# Changing an antibody Fv against a bacterial ABM domain-containing protein

Target sequence: MGTITIFARMSVEPENVPQVKPLAEEGCRAVRDQPGTLTYDWHYSDEHGTLVVLETYADSAAHIAHMQAEGHGEMMGSLMALIGSIEFYVLGEPTADHAAMLSAVPGAQFYSELANK

Starting Fv, with VH and VL each numbered sequentially: VH: EVKLEESGGGLVQPGGSMKLSCATSGFNIKNFSMDWVRQSPEKGLEWVAEIGASYQGGATYYAESVKGRFTISRDDSKRRVYLQMNTLRAEDTGIYYCTGLFKIWFTSPYWGQGTLVTVSA VL: DVVMTQTPLSLPVSLGNQASISCRSSQSLVNIFGFNILHWYLQKPGQSPKLLIYKASKRDSGVPDRFSGSGSGTDFTLKISRVEAEDLGVYFCSQILHSPMTFGSGTKLEIK

Co-folded model of the target and the binder:
């Protein structure tokens, strides 16, 4: 089983960015205790009014552990209160249980690896 | 700050109609499932109706006791949820609460303060 | 529908004593993430229900640490270590994992 990459793109009105930032910072602090969370990067574009989050996990178990971490669900609920739309891409080969969890995320789309270096 | 505020309750005769409104602020309700829950001395807290998040098609569901009489709706641009109640009965008497929930994580719902509906001759 | 059974329905207590309330569900309340989706509310006289404990054991913001929740699966307990006058009222458990959401019938905590 290879790595699992999550790419999420969310519309966020500029007036909500000050409330999103502390959520992003809390999430970034929380992943410091998660060795299977390999990247966890949050970026915002004023020009596009969009928040982009790029996450890489060692495997399905690592992403499941991230989603089960204390406070994660509360942070996600707060985030969903602040965003408009979401695009959510799952890259790699998630396990069946992991894919079932991810299918609950609005608009989740699954992409298998085509090539790598 | 998240707020939910119900309004539109009052006294109504059996067979009458009433429309409740839930004004929301501090969150984007289009991403949330929104529900009405009522409370009476006889039945306690009782779920009444649900309208799903708009990104999921906004499907509506009703308790059997209110099916065909009540209609839940939402106006996400106005950040409001409504409950149209027709053919009211005495057993519909109670305090009606509006709730909001982001279902994927099943965290605690947001709750309003309630509005009293009294169905009496 | 998931049936939520609370015991006792009435709980007389002396101030300063411990109180314990049980909630039992007819189905498991564990979600796919392993969390227990069981919440506790307090309704004081003349007020709406207020959240005390969510996900079985997490205190809501501002809730004193004399309140604690425990349990898993189908069996849950709310404890109040030293009851104060402000704790009096009706306590409800609720589940939102299974549609439709359902509630216990309530436990009235009152002065002995």
């Amino acid at each position: 089983m290879g790595t699992i990459t999550i790419f999420a793109r969310m519309s966020v009105e500029p007036e909500n960015v000050p409330q999103v930032k502390p959520l992003a910072e809390e999430g970034c602090r929380a992943v410091r205790d998660q060795p299977g969370t390999l990247t966890y990067d949050w970026h915002y574009s004023d020009e596009h009014g969009t928040l982009v989050v790029l996450e890489t996990y060692a495997d399905s178990a690592a992403h499941i552990a991230h989603m089960q971490a204390e406070g994660h669900g509360e942070m996600m609920g707060s985030l969903m209160a602040l965003i408009g739309s979401i695009e959510f891409y799952v890259l790699g080969e998630p396990t069946a249980d992991h894919a079932a969890m991810l299918s609950a995320v609005p608009g989740a789309q699954f992409y298998s690896e085509l090539a790598n270096k | 700050e998240v707020k939910l505020e119900e309004s539109g309750g009052g006294l109504v005769q059996p067979g009458g109609s009433m429309k409740l409104s839930c004004a929301t602020s501090g969150f984007n309700i289009k991403n949330f499932s929104m529900d009405w829950v009522r409370q009476s001395p006889e039945k306690g807290l009782e779920w009444v109706a649900e309208i799903g998040a708009s990104y999921q098609g906004g499907a509506t569901y009703y308790a059997e006791s209110v099916k065909g009489r009540f209609t839940i709706s939402r106006d996400d641009s106005k950040r409001r949820v409504y409950l149209q109640m027709n053919t009211l009965r005495a057993e519909d008497t109670g305090i009606y609460y509006c709730t909001g929930l982001f279902k994927i994580w099943f965290t605690s719902p947001y709750w309003g303060q309630g509005t009293l509906v009294t169905v009496s001759a | 529908d998931v049936v939520m059974t609370q015991t006792p329905l009435s709980l007389p207590v002396s101030l300063g004593n411990q109180a314990s309330i049980s909630c039992r569900s007819s189905q498991s309340l564990v979600n796919i993430f392993g969390f227990n989706i069981l919440h506790w509310y307090l309704q004081k006289p003349g007020q709406s229900p207020k959240l005390l404990i969510y996900k079985a054991s997490k205190r809501d913001s501002g809730v004193p640490d004399r309140f604690s929740g425990s349990g898993s699966g189908t069996d849950f307990t709310l404890k109040i270590s030293r009851v104060e006058a402000e704790d009096l009222g009706v306590y409800f458990c609720s589940q939102i994992l299974h549609s439709p959401m359902t509630f216990g019938s309530g436990t009235k905590l009152e002065i002995k």

All structures here are computer models, and every effect on binding is predicted from them rather than measured.

## Step 1

Do VH Ile104Leu and Pro109Ile, both in CDR-H3, strengthen the binder's hold on the target?

Result: Yes, predicted binding strengthens.

Leu104 rests against target Ala104 and Val105, as isoleucine did, and neither residue at VH 109 keeps a steady contact. The gains appear nearby: VH Phe102 now meets target Met76 and Gly77, and VH Thr107 hydrogen-bonds to the backbone of target Gly73. Altered branching or the loss of a rigid proline may help the loop settle against this helix. Both changes enter the parent sequence, the best design so far.

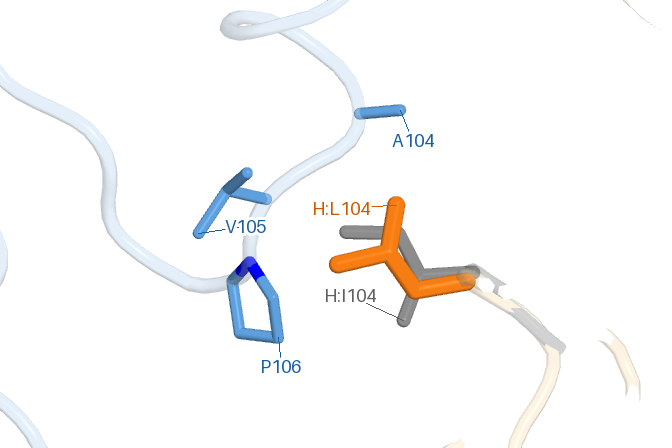
VH Ile104Leu beside target Ala104, Val105 and Pro106, with the old side chain gray, the new one orange and target residues blue. These views use one predicted model apiece and draw its polar contacts as dashes; the description keeps to bonds found in a majority of the models.

## Step 2

What is the net effect of VH Phe32Leu in CDR-H1 with VL Lys55Asn in CDR-L2?

Result: A large net loss in predicted binding.

The variant cannot be placed reliably on the target. In the parent sequence, VH Phe32 covers target Met80 and Ala81, while VL Lys55 forms a salt bridge with target Glu74. Leucine offers less nonpolar surface and asparagine has no charge, so either could be responsible. Neither is kept.

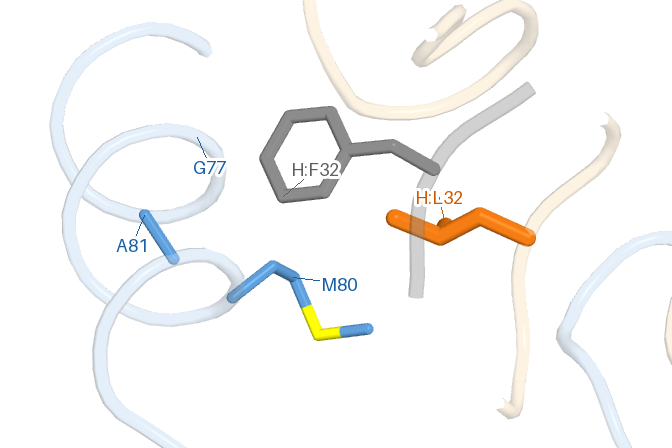
VH Phe32Leu near target Gly77, Met80 and Ala81.

## Step 3

What verdict would you give VH Trp105Val combined with VL Phe33Ala and Phe35Ile in CDR-L1?

Result: Strongly unfavourable; predicted binding drops sharply.

VH Trp105 lies against target Met67, His72, Gly73 and Met76. VL Phe33 touches target Met67 and Met101, and VL Phe35 touches Gln68. Shrinking these rings together probably hollows out the hydrophobic patch, and no dependable binding arrangement emerges. The parent sequence stands.

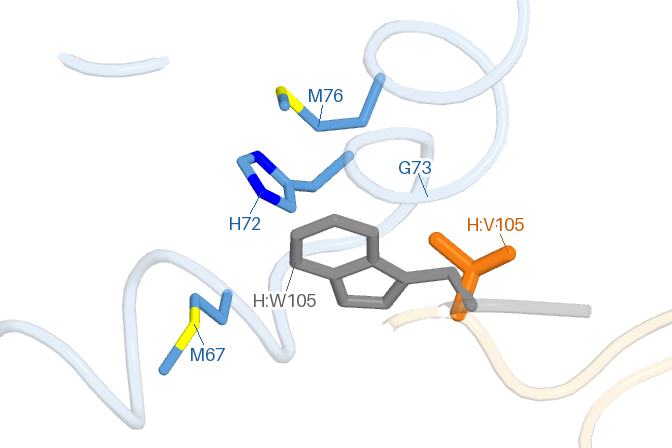
VH Trp105Val among target Met67, His72, Gly73 and Met76.

## Step 4

Does binding survive VH Trp105Phe intact?

Result: Yes, and it is predicted to improve.

Phenylalanine gives up target Met67 but retains His72, Gly73 and Met76. Glycine leaves a helix surface exposed for a flat ring to lie on, and the smaller ring may fit there more comfortably than tryptophan. Made alone, this change earns the credit and joins the parent sequence.

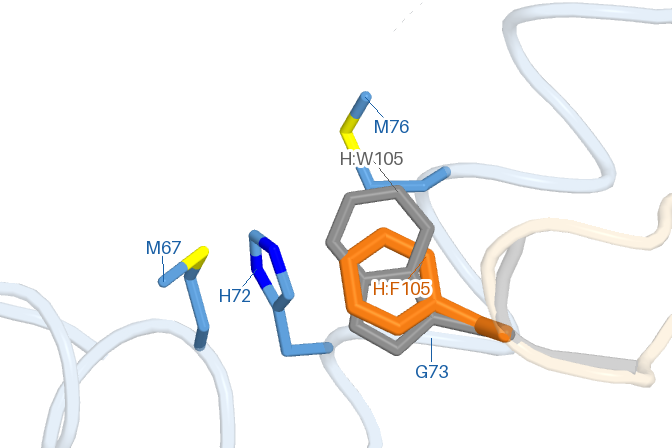
VH Trp105Phe with target Met67, His72, Gly73 and Met76.

## Step 5

Is binding lower or higher after VL Ile32Met and Phe33Thr?

Result: Lower, according to the prediction.

Met32 touches target Met101 as isoleucine did. Thr33 also reaches Met101 and preserves the backbone hydrogen bond to target Gln68, but loses Met67. A short, polar side chain probably covers this methionine-rich surface poorly, although the change at VL 32 may contribute. Both are dropped.

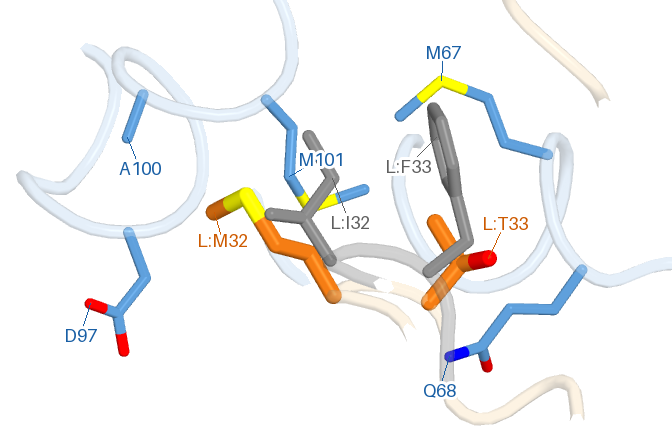
VL Phe33Thr and Ile32Met near target Met67, Gln68 and Met101.

## Step 6

Which word describes the binding consequence of VL Phe33Leu?

Result: None; predicted binding is about the same.

Leucine keeps the contacts with target Met67 and Met101 and the backbone hydrogen bond to Gln68. This position seems to need hydrophobic reach more than aromaticity. With no clear gain, the parent sequence retains Phe33.

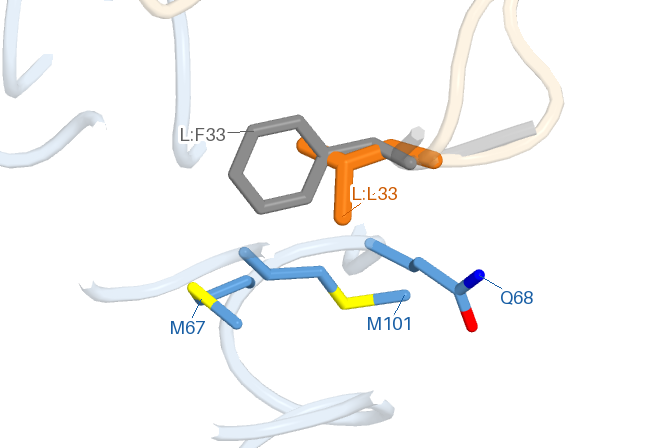
VL Phe33Leu beside target Met67, Gln68 and Met101.

## Step 7

Do VH Lys30Thr and Asn31Thr, together with VL Ile32Phe, tighten the hold on the target?

Result: No, predicted binding gets much weaker.

The model finds no convincing placement. In the parent sequence, VH Lys30 leans on target Gly84, and VH Asn31 hydrogen-bonds to the backbone of Met80, Ile83 and Gly84. Branched threonines may not reproduce those contacts, and a ring at VL 32 might crowd target Met101. The causes cannot be separated, and all are discarded.

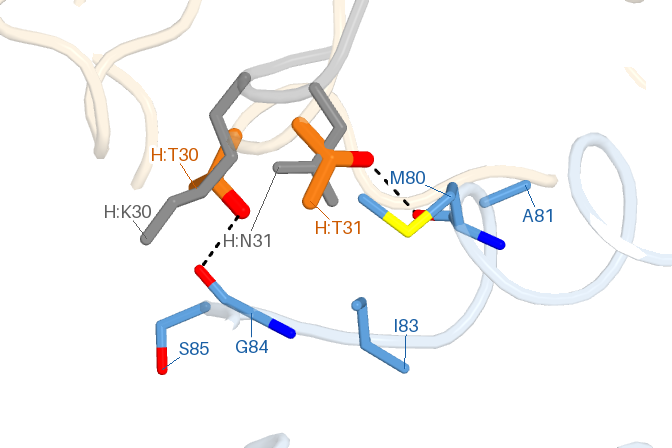
VH Asn31Thr and Lys30Thr near target Met80, Ile83 and Gly84.

## Step 8

What is the net effect of altering the parent sequence with VH Phe32Tyr, Phe102Leu and Phe105Leu?

Result: A large net loss in expected binding.

These rings line one target helix: VH Phe105 around Gly73, VH Phe102 around Gly77 and VH Phe32 around Ala81. The variant's position on the target is uncertain. Leucines may cover this flat surface less well, while tyrosine adds a hydroxyl that could be hard to accommodate. The phenylalanines stay.

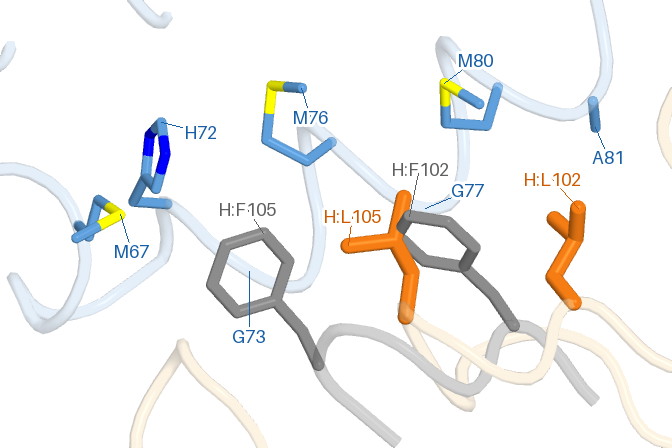
VH Phe105Leu and Phe102Leu along target Gly73, Met76, Gly77 and Met80.

## Step 9

How would you judge VH Lys30Glu paired with VL Phe35Met?

Result: Unfavourable; predicted binding goes down.

VH Glu30 still touches target Gly84, so the contacts reveal no cost of reversing the charge. VL Met35 loses the ring's contact with target Gln68 and only grazes Met67. That is the more visible explanation, though it is not tested alone. Neither change is carried forward.

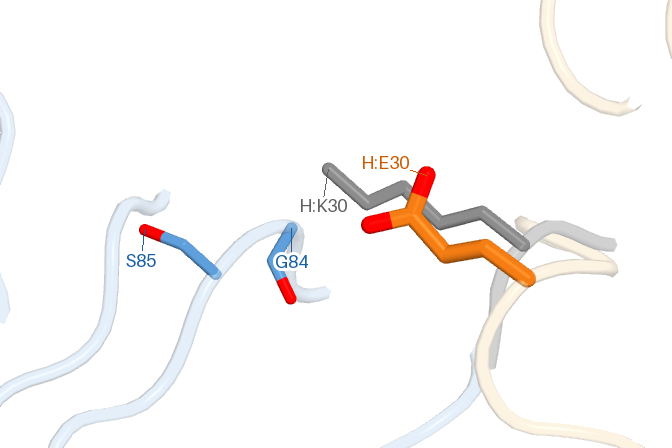
VH Lys30Glu beside target Gly84 and Ser85.

## Step 10

Does binding come through VH Phe32Leu and Tyr110Lys intact?

Result: No, it is predicted to weaken greatly.

VH Tyr110, in CDR-H3, only brushes target Ala81, whereas VH Phe32 sits against both Met80 and Ala81. As in step 2, a Leu32 variant has no reliable placement. The repetition suggests that the ring matters, although Tyr110 could also support the loop. The parent sequence is unchanged.

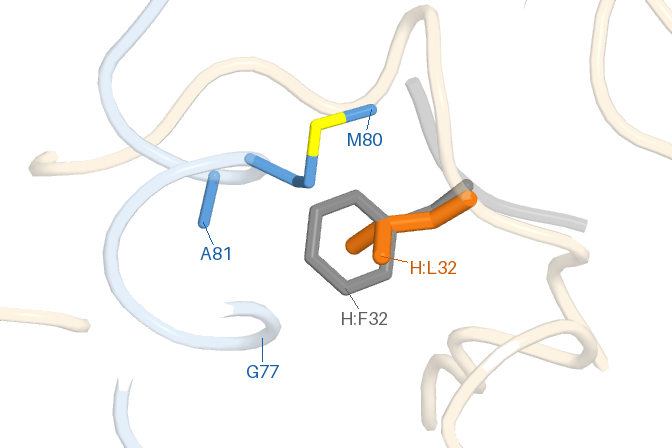
VH Phe32Leu facing target Gly77, Met80 and Ala81.

## Step 11

Is binding lower or higher with VH Asn28Ser, VH Lys30Ala and VL Phe33Glu?

Result: Much lower, as modelled.

VH Ser28 preserves the hydrogen bonds to the backbone of target Ala81 and Ile83, but VH Ala30 loses Gly84. VL Glu33 keeps target Gln68 and Met101 while losing Met67, as threonine did. Placing a charge beside nonpolar methionines is plausibly costly, and the shortened VH 30 may add to the loss. None is kept.

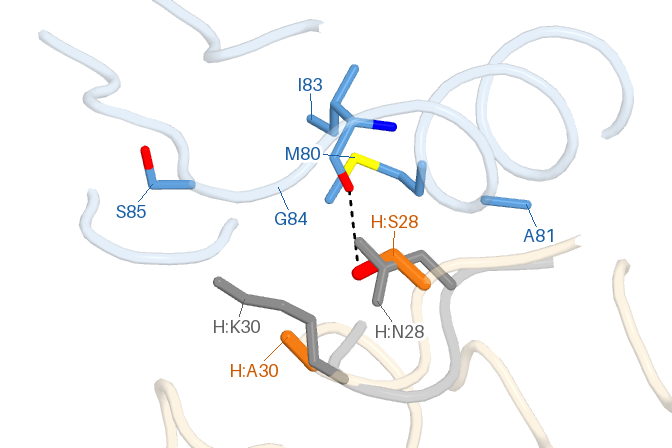
VH Asn28Ser and Lys30Ala near target Ala81, Ile83 and Gly84.

## Step 12

What follows for binding from VH Asn31Tyr, Ser54Glu and Thr107Ser?

Result: Improvement, by prediction.

Tyr31 trades asparagine's hydrogen bonds for one to the backbone of target Ile86, and spreads across Met80, Ile83, Ser85, Ile86 and Pro106. VH 54, in CDR-H2, has no steady contact before or after. Ser107 stays against target Gly73 and Glu74 but loses threonine's hydrogen bond.

Elsewhere, VH Lys30 gains a hydrogen bond to the target Gly84 backbone, VH Phe102 exchanges Met76 for Pro106, and VL Phe33 settles against Gln68. Tyrosine's broad coverage is the likeliest source of the gain, but it is not isolated. All three changes enter the parent sequence.

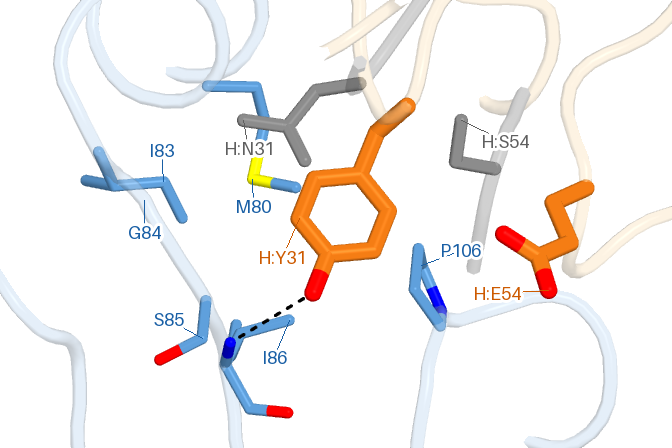
VH Asn31Tyr and Ser54Glu with target Met80, Ile83, Ser85, Ile86 and Pro106.

## Step 13

Do VH Phe27Leu, Phe32Ile and Ser108Lys strengthen the binder's grip?

Result: No, expected binding gets far weaker.

Leu27 maintains contact with target Ala81, but Ile32 loses Met80 and scarcely reaches Ala81. Lys108 loses serine's contact with target Gly77, perhaps because it is too long for that close approach. VH Ser107 gains a hydrogen bond to the target Gly73 backbone, which apparently cannot compensate. The parent sequence stays.

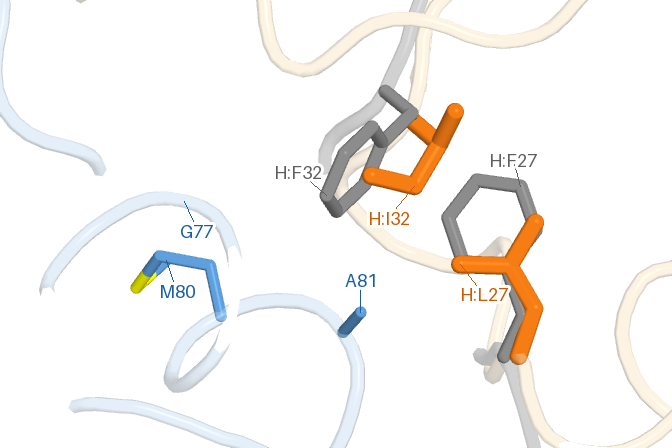
VH Phe32Ile and Phe27Leu near target Gly77, Met80 and Ala81.

## Step 14

What net effect do VH Ser107Thr and VL Ile32Ser have on binding?

Result: A large net loss is predicted.

The binder adopts a different orientation. VL Ser32 leaves target Met101 and hydrogen-bonds to Glu74, while VH Thr107 leaves Gly73 and Glu74 and only skims Gly77. Earlier parent sequences accommodated Thr107, so suspicion falls on losing the hydrophobic contact at VL 32. Neither change is kept.

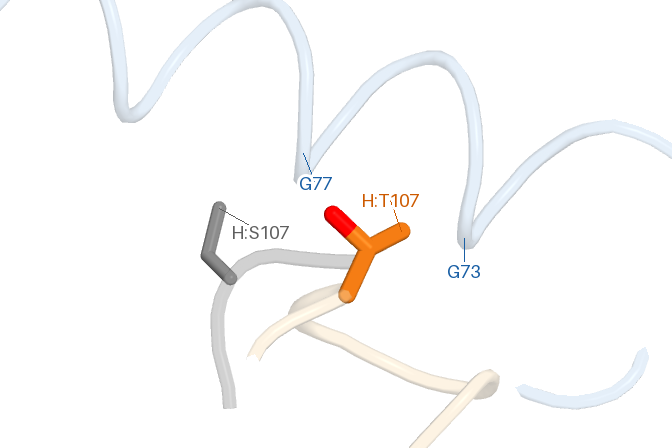
VH Ser107Thr near target Gly73 and Gly77, with the old binder overlaid on the new pose.

## The resulting design and what the target favours

The best design comes from step 12 and carries VH Asn31Tyr, Ser54Glu, Ile104Leu, Trp105Phe, Thr107Ser and Pro109Ile. It is predicted to bind far better than the starting Fv, with a confidently modelled interface.

Final sequence: VH: EVKLEESGGGLVQPGGSMKLSCATSGFNIKYFSMDWVRQSPEKGLEWVAEIGAEYQGGATYYAESVKGRFTISRDDSKRRVYLQMNTLRAEDTGIYYCTGLFKLFFSSIYWGQGTLVTVSA VL: DVVMTQTPLSLPVSLGNQASISCRSSQSLVNIFGFNILHWYLQKPGQSPKLLIYKASKRDSGVPDRFSGSGSGTDFTLKISRVEAEDLGVYFCSQILHSPMTFGSGTKLEIK

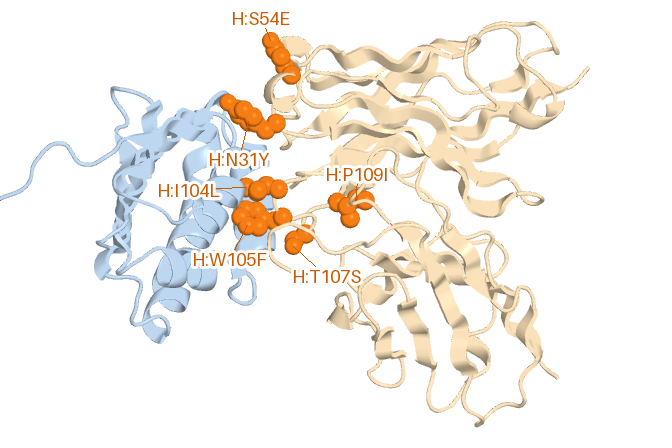
The whole final complex, with the target pale blue, the binder pale orange and side chains that differ from the start shown as orange spheres.

The predictions favour flat rings along the target helix from His72 to Ala81, with phenylalanine at VH 32, 102 and 105. The preference over tryptophan at VH 105 is the only gain traced to a single change. Serines at VH 107 and 108 fit close to the helix's glycines. VH Tyr31 extends the interface onto the strand at target Ser85 and Ile86, VH Asn28 and Lys30 hydrogen-bond to the nearby target backbone, and VH Leu104 covers target Ala104 and Val105.

On VL, the models favour hydrophobic side chains against target Met67 and Met101: isoleucine at 32, and phenylalanine or leucine at 33. VL Phe35 covers target Gln68. Polar partners suit the target's glutamates, with VL Tyr54 hydrogen-bonding to Glu74 and VL Lys58 forming a salt bridge with Glu70.

The predictions discourage replacing VH Phe32, removing several rings at once, or putting polar or charged residues at VL 32 and 33. These warnings come from combined changes, so each is less certain for any single position.